Replacements in a minibinder against an HK97 gp10 family phage protein

Target sequence: MKKKIQYKSKYAAVSVSLDSDSIGGLGSMKEARKALVSEMAKEWAKSAKEVTSADNHIDTAAYINSLGFITHYLGPSGSAVGPIIHEWEEAENRTTLKTGSGVPYAIYLEGRYNIYARGLENGMDRMISSGMAAMKKVLRT

Starting binder: SKEERLELLAQLAQMMIQVLMGLFALMWHKSQSGKKKRKDRFRKMFAKAAKRVEKETEKMMKEELEKEE

Folding the sequences together gives this model.
Amino acid sequence: MKKKIQYKSKYAAVSVSLDSDSIGGLGSMKEARKALVSEMAKEWAKSAKEVTSADNHIDTAAYINSLGFITHYLGPSGSAVGPIIHEWEEAENRTTLKTGSGVPYAIYLEGRYNIYARGLENGMDRMISSGMAAMKKVLRT
Amino acid sequence: SKEERLELLAQLAQMMIQVLMGLFALMWHKSQSGKKKRKDRFRKMFAKAAKRVEKETEKMMKEELEKEE
Repeated sequence: MKKKIQYKSKYAAVSVSLDSDSIGGLGSMKEARKALVSEMAKEWAKSAKEVTSADNHIDTAAYINSLGFITHYLGPSGSAVGPIIHEWEEAENRTTLKTGSGVPYAIYLEGRYNIYARGLENGMDRMISSGMAAMKKVLRT
Repeated sequence: SKEERLELLAQLAQMMIQVLMGLFALMWHKSQSGKKKRKDRFRKMFAKAAKRVEKETEKMMKEELEKEE
């Protein structure tokens, strides 16, 4: 049996690391990496919020309003913004974004309703389109 | 230069695929209940997304090669 410390996250978050081990690439890719990750993650979060709303998991709106970026949905029990996970780590050759909702019950919602996964499924085309738009913008610069 | 812009496009397309792969890791982990059918579905979805990224990047590269400025 492997001896391993199981570190269970109290929160649900997606972590994306993007390495730019460029071979003969254009100067610094740092801003391009961040722009690409930011635009695609934003579309994912929008899609995940749409799933949350369609499933009527709103109540005080704390979860949906904290999912990746702040929104101001109103729930039957009022409006709140829970803790937000949107944490960047920037290095010379790597950009990492950890994003999601920091409410303590987010991991239960994902386990039961697969909101993050369904957000990816439903938002895939928009994420790609957003990434392509970001690529075109980088080319013009 | 034109060559530099084409290389940038190739690198950005690869970065998009890495972003998608990172998000798919979450979905794959959640399907650990062992259903081979579910894993195949996720694999097919990722392959389709990666193919679209490659196809649209090729189109942008063709447009760059056809510019006369």

All structures and binding outcomes here are predicted by computation, not measured.

Mutant 1 is E7N+E56D+E64R, which the model says likely diminishes binding. Position 7, in the binder's first helix, has no stable contact either way. In the second helix, Asp56 stays against target Met132, while Arg64 trades packing on target Leu139 for a hydrogen bond to its backbone. The contacts single out no cause, and the starting design stays.

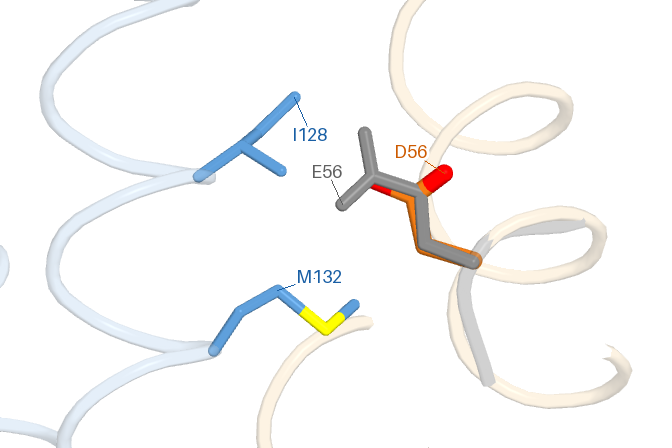
E56D near target Ile128 and Met132, with the old side chain gray, the new one orange and target residues blue. Here and below, any dashes link polar atoms that lie close in one sampled model; the description keeps to bonds found in a majority of the models.

Against the starting design, mutant 2, Q18G+R52K+M60E, is predicted to confer diminished binding. The binder's Gln18 packs on target Leu18 and hydrogen-bonds to the Asp19 backbone; glycine does neither. Lys52 lacks the arginine's salt bridge to target Asp125 and hydrogen bond to Ser129. Glu60 pairs with target Lys136 but leaves Met135, and the binder shifts. The lost polar contacts may outweigh the new one.

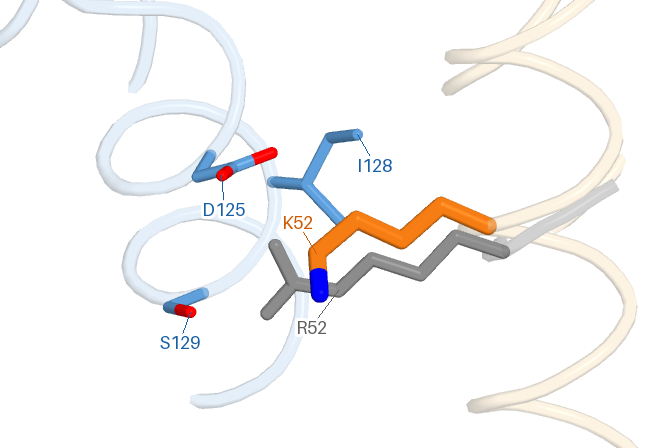
R52K with target Asp125, Ile128 and Ser129.

With mutant 3, L12M, predicted binding improves. This first-helix position keeps target Met135 and Val138 and exchanges Met29 for Ala32. The flexible, unbranched methionine may fit these nonpolar helical surfaces more easily than leucine. This becomes the best design so far.

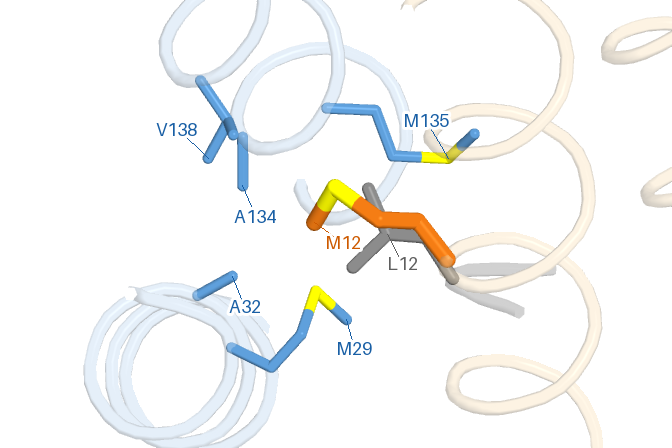
L12M among target Met29, Ala32, Met135 and Val138.

According to the model, mutant 4, L9F, likely has little effect on binding. The ring leaves target Met135 and Leu139 for Thr141 at the chain's end, while the binder's Leu8 and Met12 pick up Leu139. Contacts seem merely to be redistributed, and Leu9 stays.

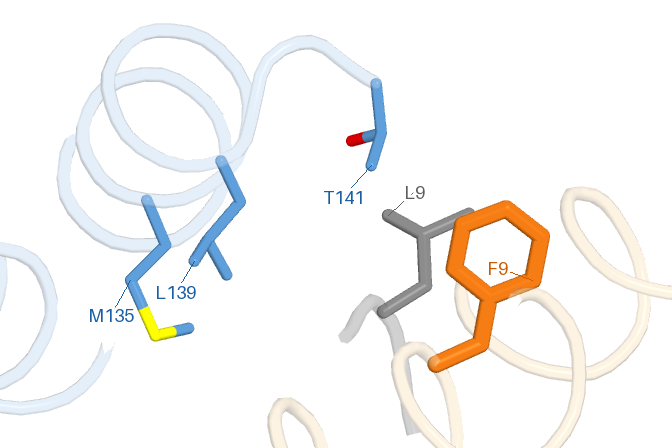
L9F with target Met135, Leu139 and Thr141.

Judged against the best design so far, mutant 5, Q11N+V19I+A49L, confers greatly diminished predicted binding. The binder's Gln11, Val19 and Ala49 originally rest on target Ile23, Met40 and Met124, respectively. Larger side chains at 19 and 49 might crowd the interface, but the mutant cannot be placed reliably, so the cause is unknown.

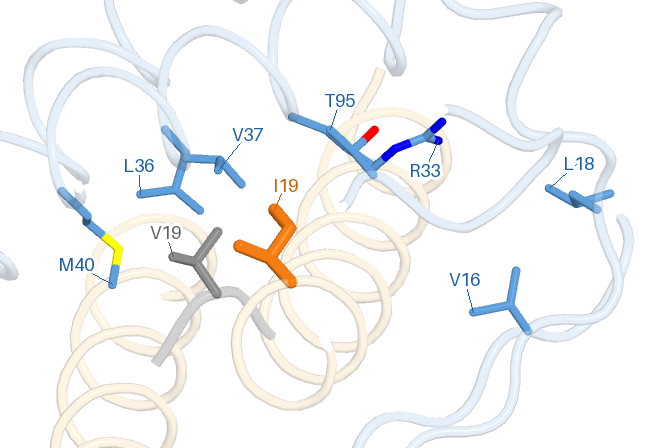
V19I with target Val16, Leu18, Leu36, Val37 and Met40.

Modelled binding improves with mutant 6, L23Y+L26S+K30M, all in the first helix. Tyr23 keeps the leucine's contacts with target Val14, Leu120 and Met127, adds Val16 and Trp44, and hydrogen-bonds to the Ala41 backbone. Ser26, replacing a leucine with no stable contact, meets the target strand at Val14 and bonds to the Ser15 backbone. Where Lys30 only grazes the target, Met30 lies against Ala12, Ala13, Ile107, Glu110 and Tyr116. The binder shifts, and any of the three could contribute. All are carried forward.

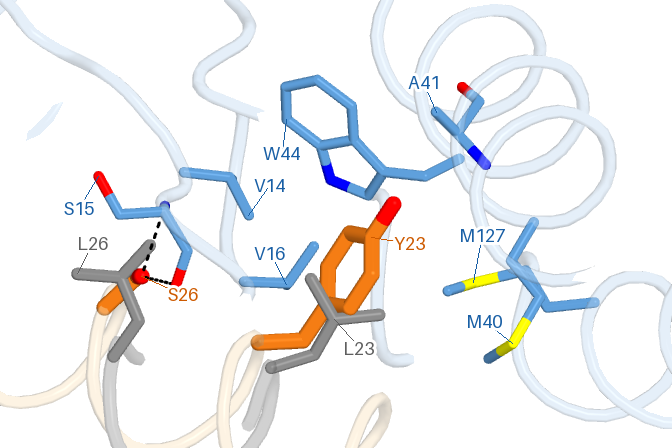
L23Y+L26S with target Val14, Ser15, Val16, Ala41 and Trp44.

From what the model says, mutant 7, Q18G+Y23M+M27L, likely weakens binding. Gly18 again gives up target Leu18 and Asp19. Met23 keeps the tyrosine's packing partners but loses the bond to target Ala41, and the shorter Leu27 no longer reaches target Trp44. Each replacement removes something, so the cost cannot be assigned.

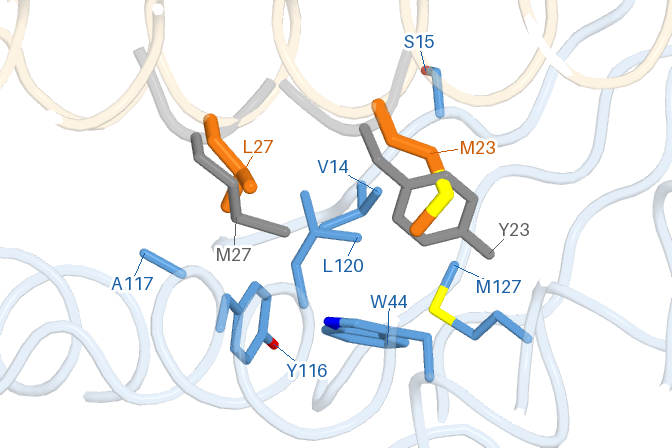
Y23M+M27L near target Val14, Trp44, Tyr116 and Leu120.

Relative to the best design so far, mutant 8, Q18G+F24E+R52K, is expected to confer weaker binding. Glu24 abandons the phenylalanine's packing on target Leu120 and Met124, a nonpolar surface ill suited to a charge. Gly18 and Lys52 lose their polar contacts as before, though neither is tested alone.

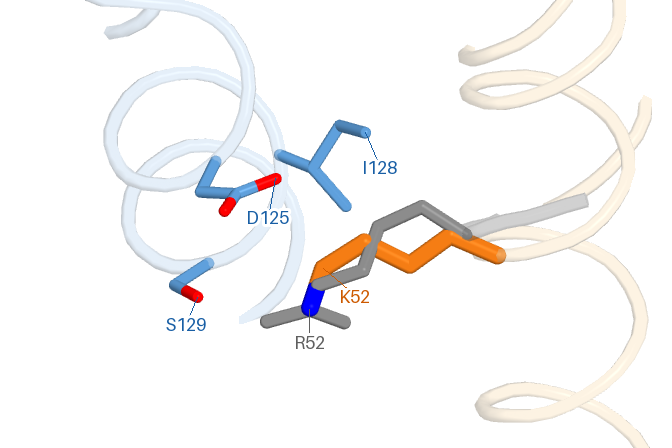
R52K beside target Asp125, Ile128 and Ser129.

Predicted binding worsens with mutant 9, Y23M+F24E+R38N. In the second helix, Asn38 preserves the arginine's hydrogen bond to target Asn114. Met23 lacks the bond to target Ala41 and Glu24 only brushes target Leu120, making the two lost rings the likelier causes.

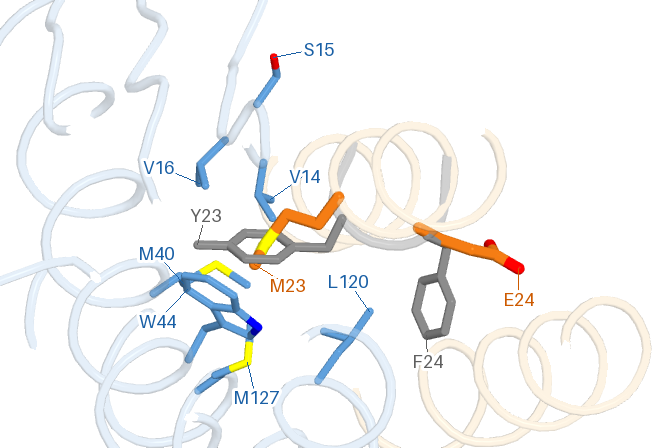
Y23M+F24E near target Val14, Val16, Trp44 and Leu120.

The model suggests that mutant 10, Q11M+Y23M+M45V, likely diminishes binding. Met11 adds target Met29 to its contact with Ile23. The short Val45, in the second helix, keeps target Glu121 but loses Leu120 and Met124, and Met23 again lacks the hydrogen bond. The extra packing at 11 apparently does not compensate.

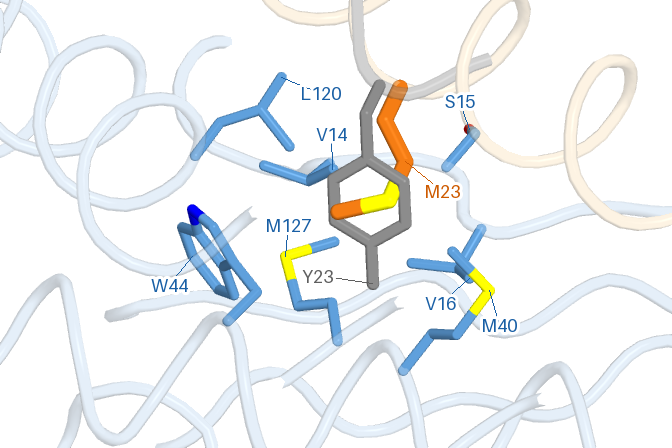
Y23M with target Val14, Val16, Trp44 and Met127.

Judged against the best design so far, mutant 11, Y23M alone, confers diminished predicted binding. Methionine touches the same nonpolar target residues, which suggests that tyrosine's advantage lies in its broad ring, its hydroxyl bond to target Ala41, or both. This replacement could account for part of the decline in mutants 7, 9 and 10. Tyr23 stays.

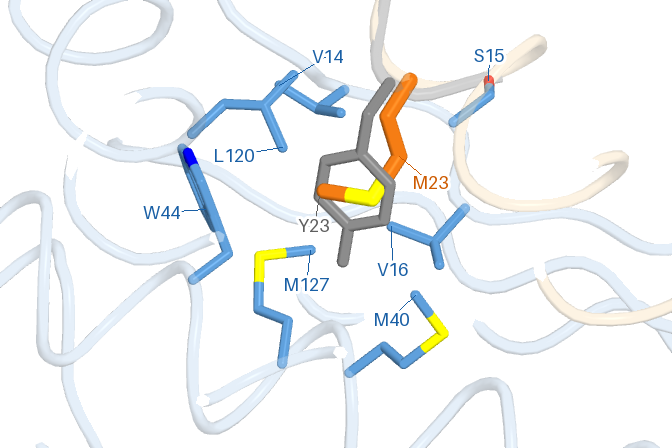
Y23M among target Val14, Val16, Trp44, Leu120 and Met127.

Computed binding improves with mutant 12, L20F+R41Y+E56F. Phe20 retains target Met40 and Ile128 and adds Leu120, Met124 and Met127, a methionine-rich surface that suits an aromatic ring. Phe56 extends from target Met132 to Ile128 and Ser129. Tyr41 replaces a salt bridge to target Glu121 with a hydrogen bond. Broader nonpolar packing plausibly explains the gain, although no replacement is isolated. This is now the best design so far; in it, Tyr23 keeps its packing without the Ala41 bond.

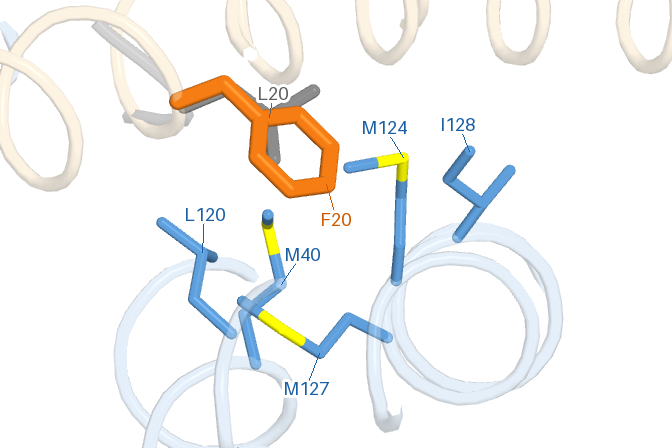
L20F among target Met40, Leu120, Met124, Met127 and Ile128.

From what the model says, mutant 13, V19L+F20I+S26D, likely diminishes binding sharply. Ile20 falls back to target Met40 and Ile128, and Leu19 exchanges target Leu18 for Val37. Asp26 keeps the serine's contacts but brings a charge beside the target strand. The lost ring is the most visible change, though crowding at 19 may also matter.

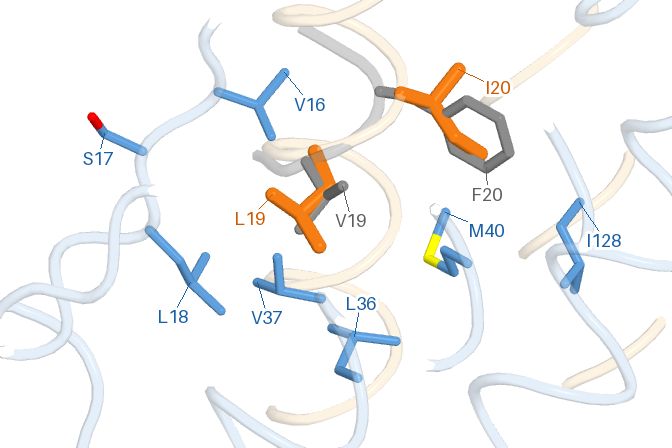
V19L+F20I with target Val16, Leu36, Val37, Met40 and Ile128.

Compared with the best design so far, mutant 14, Y23R+F56M+T57L, is predicted to confer much weaker binding. Of the tyrosine's partners, Arg23 keeps only target Val16, probably because its charge is poorly accommodated in the nonpolar pocket. Met56 loses target Ser129, and Leu57 lacks even the threonine's faint contact with target Met132.

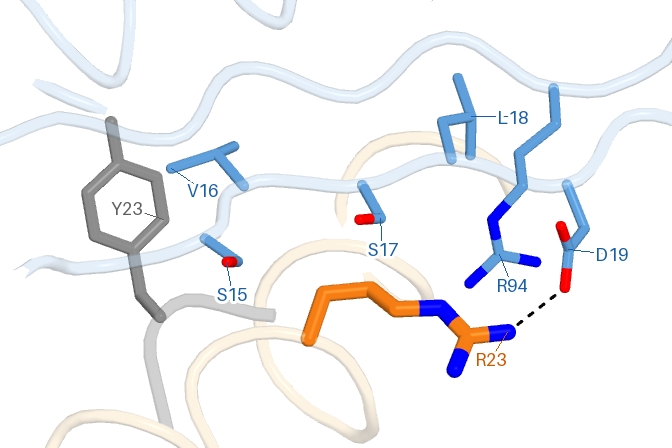
Y23R near target Ser15, Val16 and Ser17, with the old binder laid onto the new pose.

Predicted binding worsens greatly with mutant 15, M15V+A49W+F56L. The binder's Met15 spans target Leu18, Ile23, Leu26, Ala32, Arg33, Leu36 and Met135, whereas valine reaches only Leu18 and Leu36. Leu56 loses target Ser129 and Met132. The bulky Trp49 adds target Ile128, but this seems not to offset the shortened side chains.

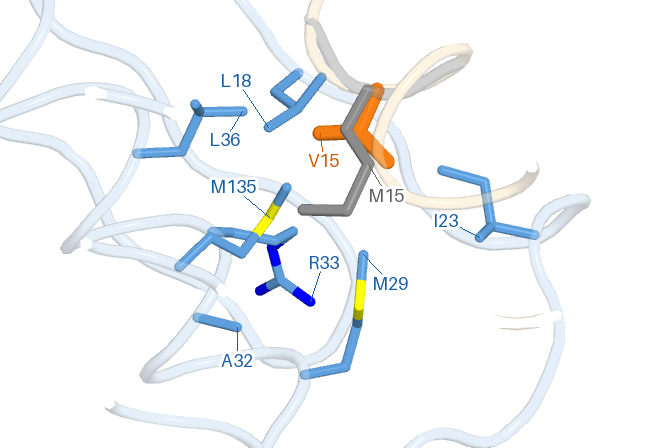
M15V with target Leu18, Ile23, Ala32, Arg33, Leu36 and Met135.

By the model's account, mutant 16, L8D+M12L+A49V, likely weakens binding. Asp8 puts a charge against nonpolar target Ile23 and Leu26. Leu12 trades target Leu26 for Leu139 and undoes the replacement favored in mutant 3, while Val49 stays on target Met124. Positions 8 and 12 are both plausible causes.

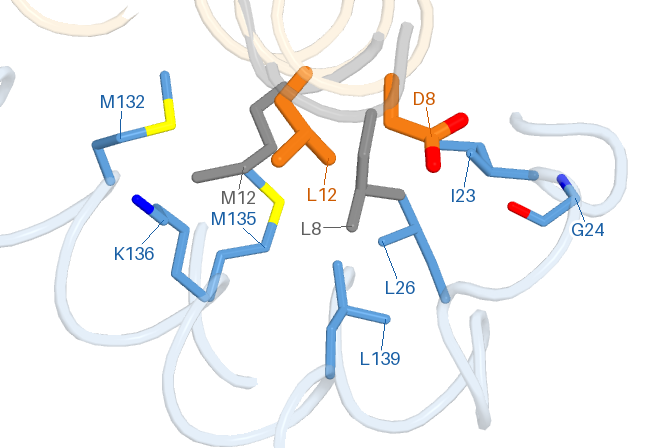
M12L+L8D near target Ile23, Leu26, Met132, Met135 and Leu139.

Against the best design so far, mutant 17, A13F+M15R+Y41A, confers diminished modelled binding. Arg15 forms a salt bridge with target Asp21 but keeps only Leu18 from the methionine's pocket. Ala41 loses the bond to target Glu121, and Phe13, like the alanine, only grazes target Met132. The salt bridge appears not to repay these losses.

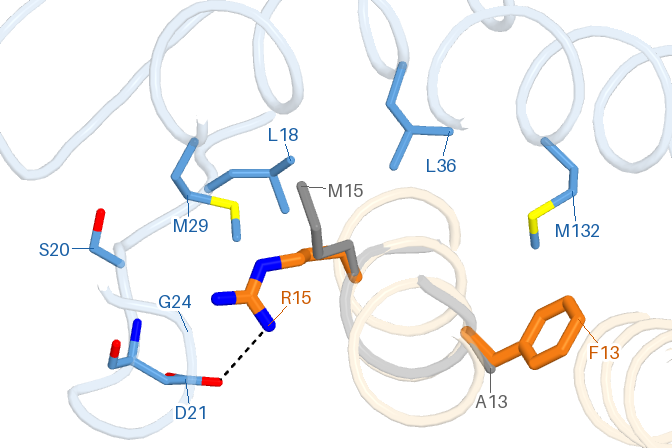
M15R+A13F with target Leu18, Asp21, Leu36 and Met132.

Predicted binding roughly holds with mutant 18, M16I+G22S+S33E. Ile16 keeps target Leu36, Met40 and Met132 and swaps Ile128 for Met135. Ser22 adds hydrogen bonds to the backbone of target Ser15 and Ser17, while the binder's loop position 33 remains without stable contact. The binder's Leu8 and Gln11 lose target Leu26, so gains and losses may cancel. The replacements are not kept.

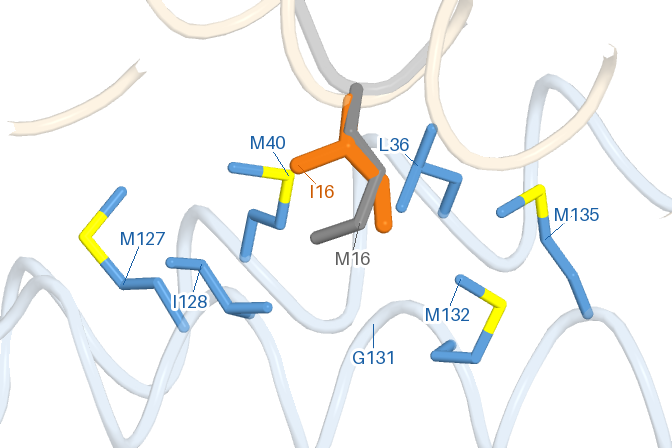
M16I among target Leu36, Met40, Ile128, Met132 and Met135.

The best design overall is mutant 12, carrying L12M+L20F+L23Y+L26S+K30M+R41Y+E56F. It has a confidently modelled interface and is predicted to bind far better than the starting design.

Final binder: SKEERLELLAQMAQMMIQVFMGYFASMWHMSQSGKKKRKDYFRKMFAKAAKRVEKFTEKMMKEELEKEE

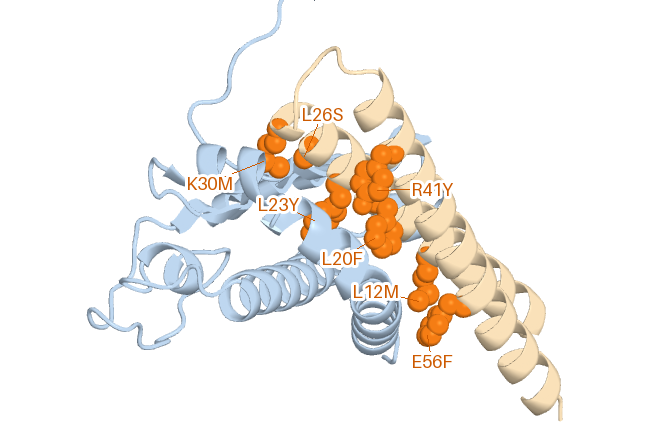
The final complex, with the target pale blue, the binder pale orange and side chains that differ from the start as orange spheres.

The predictions favor a long nonpolar face on the binder's first helix, set between the target's strand and helices. That means methionine at 12 and 15 near target Leu26 and Met135, nonpolar residues at 16 and 19 against target Met40, phenylalanine at 20 by target Met124 and Met127, and tyrosine at 23 by target Trp44. Met27 and Met30 extend this face to target Tyr116, and the second helix adds Phe56 over target Ile128 and Met132. Polar partners line the edges: Gln18 and Ser26 for the target backbone, Tyr41 for target Glu121, and Arg52 for target Asp125.

The predictions disfavor charges at binder positions 8, 15, 23 and 24, smaller side chains at 15, 20 and 56, and glycine at 18. Every mutant that enlarges 19 or 49 also fares worse. Only the preferences for Met12 and Tyr23 are isolated by single replacements; the rest are inferred from combined mutants and modelled contacts.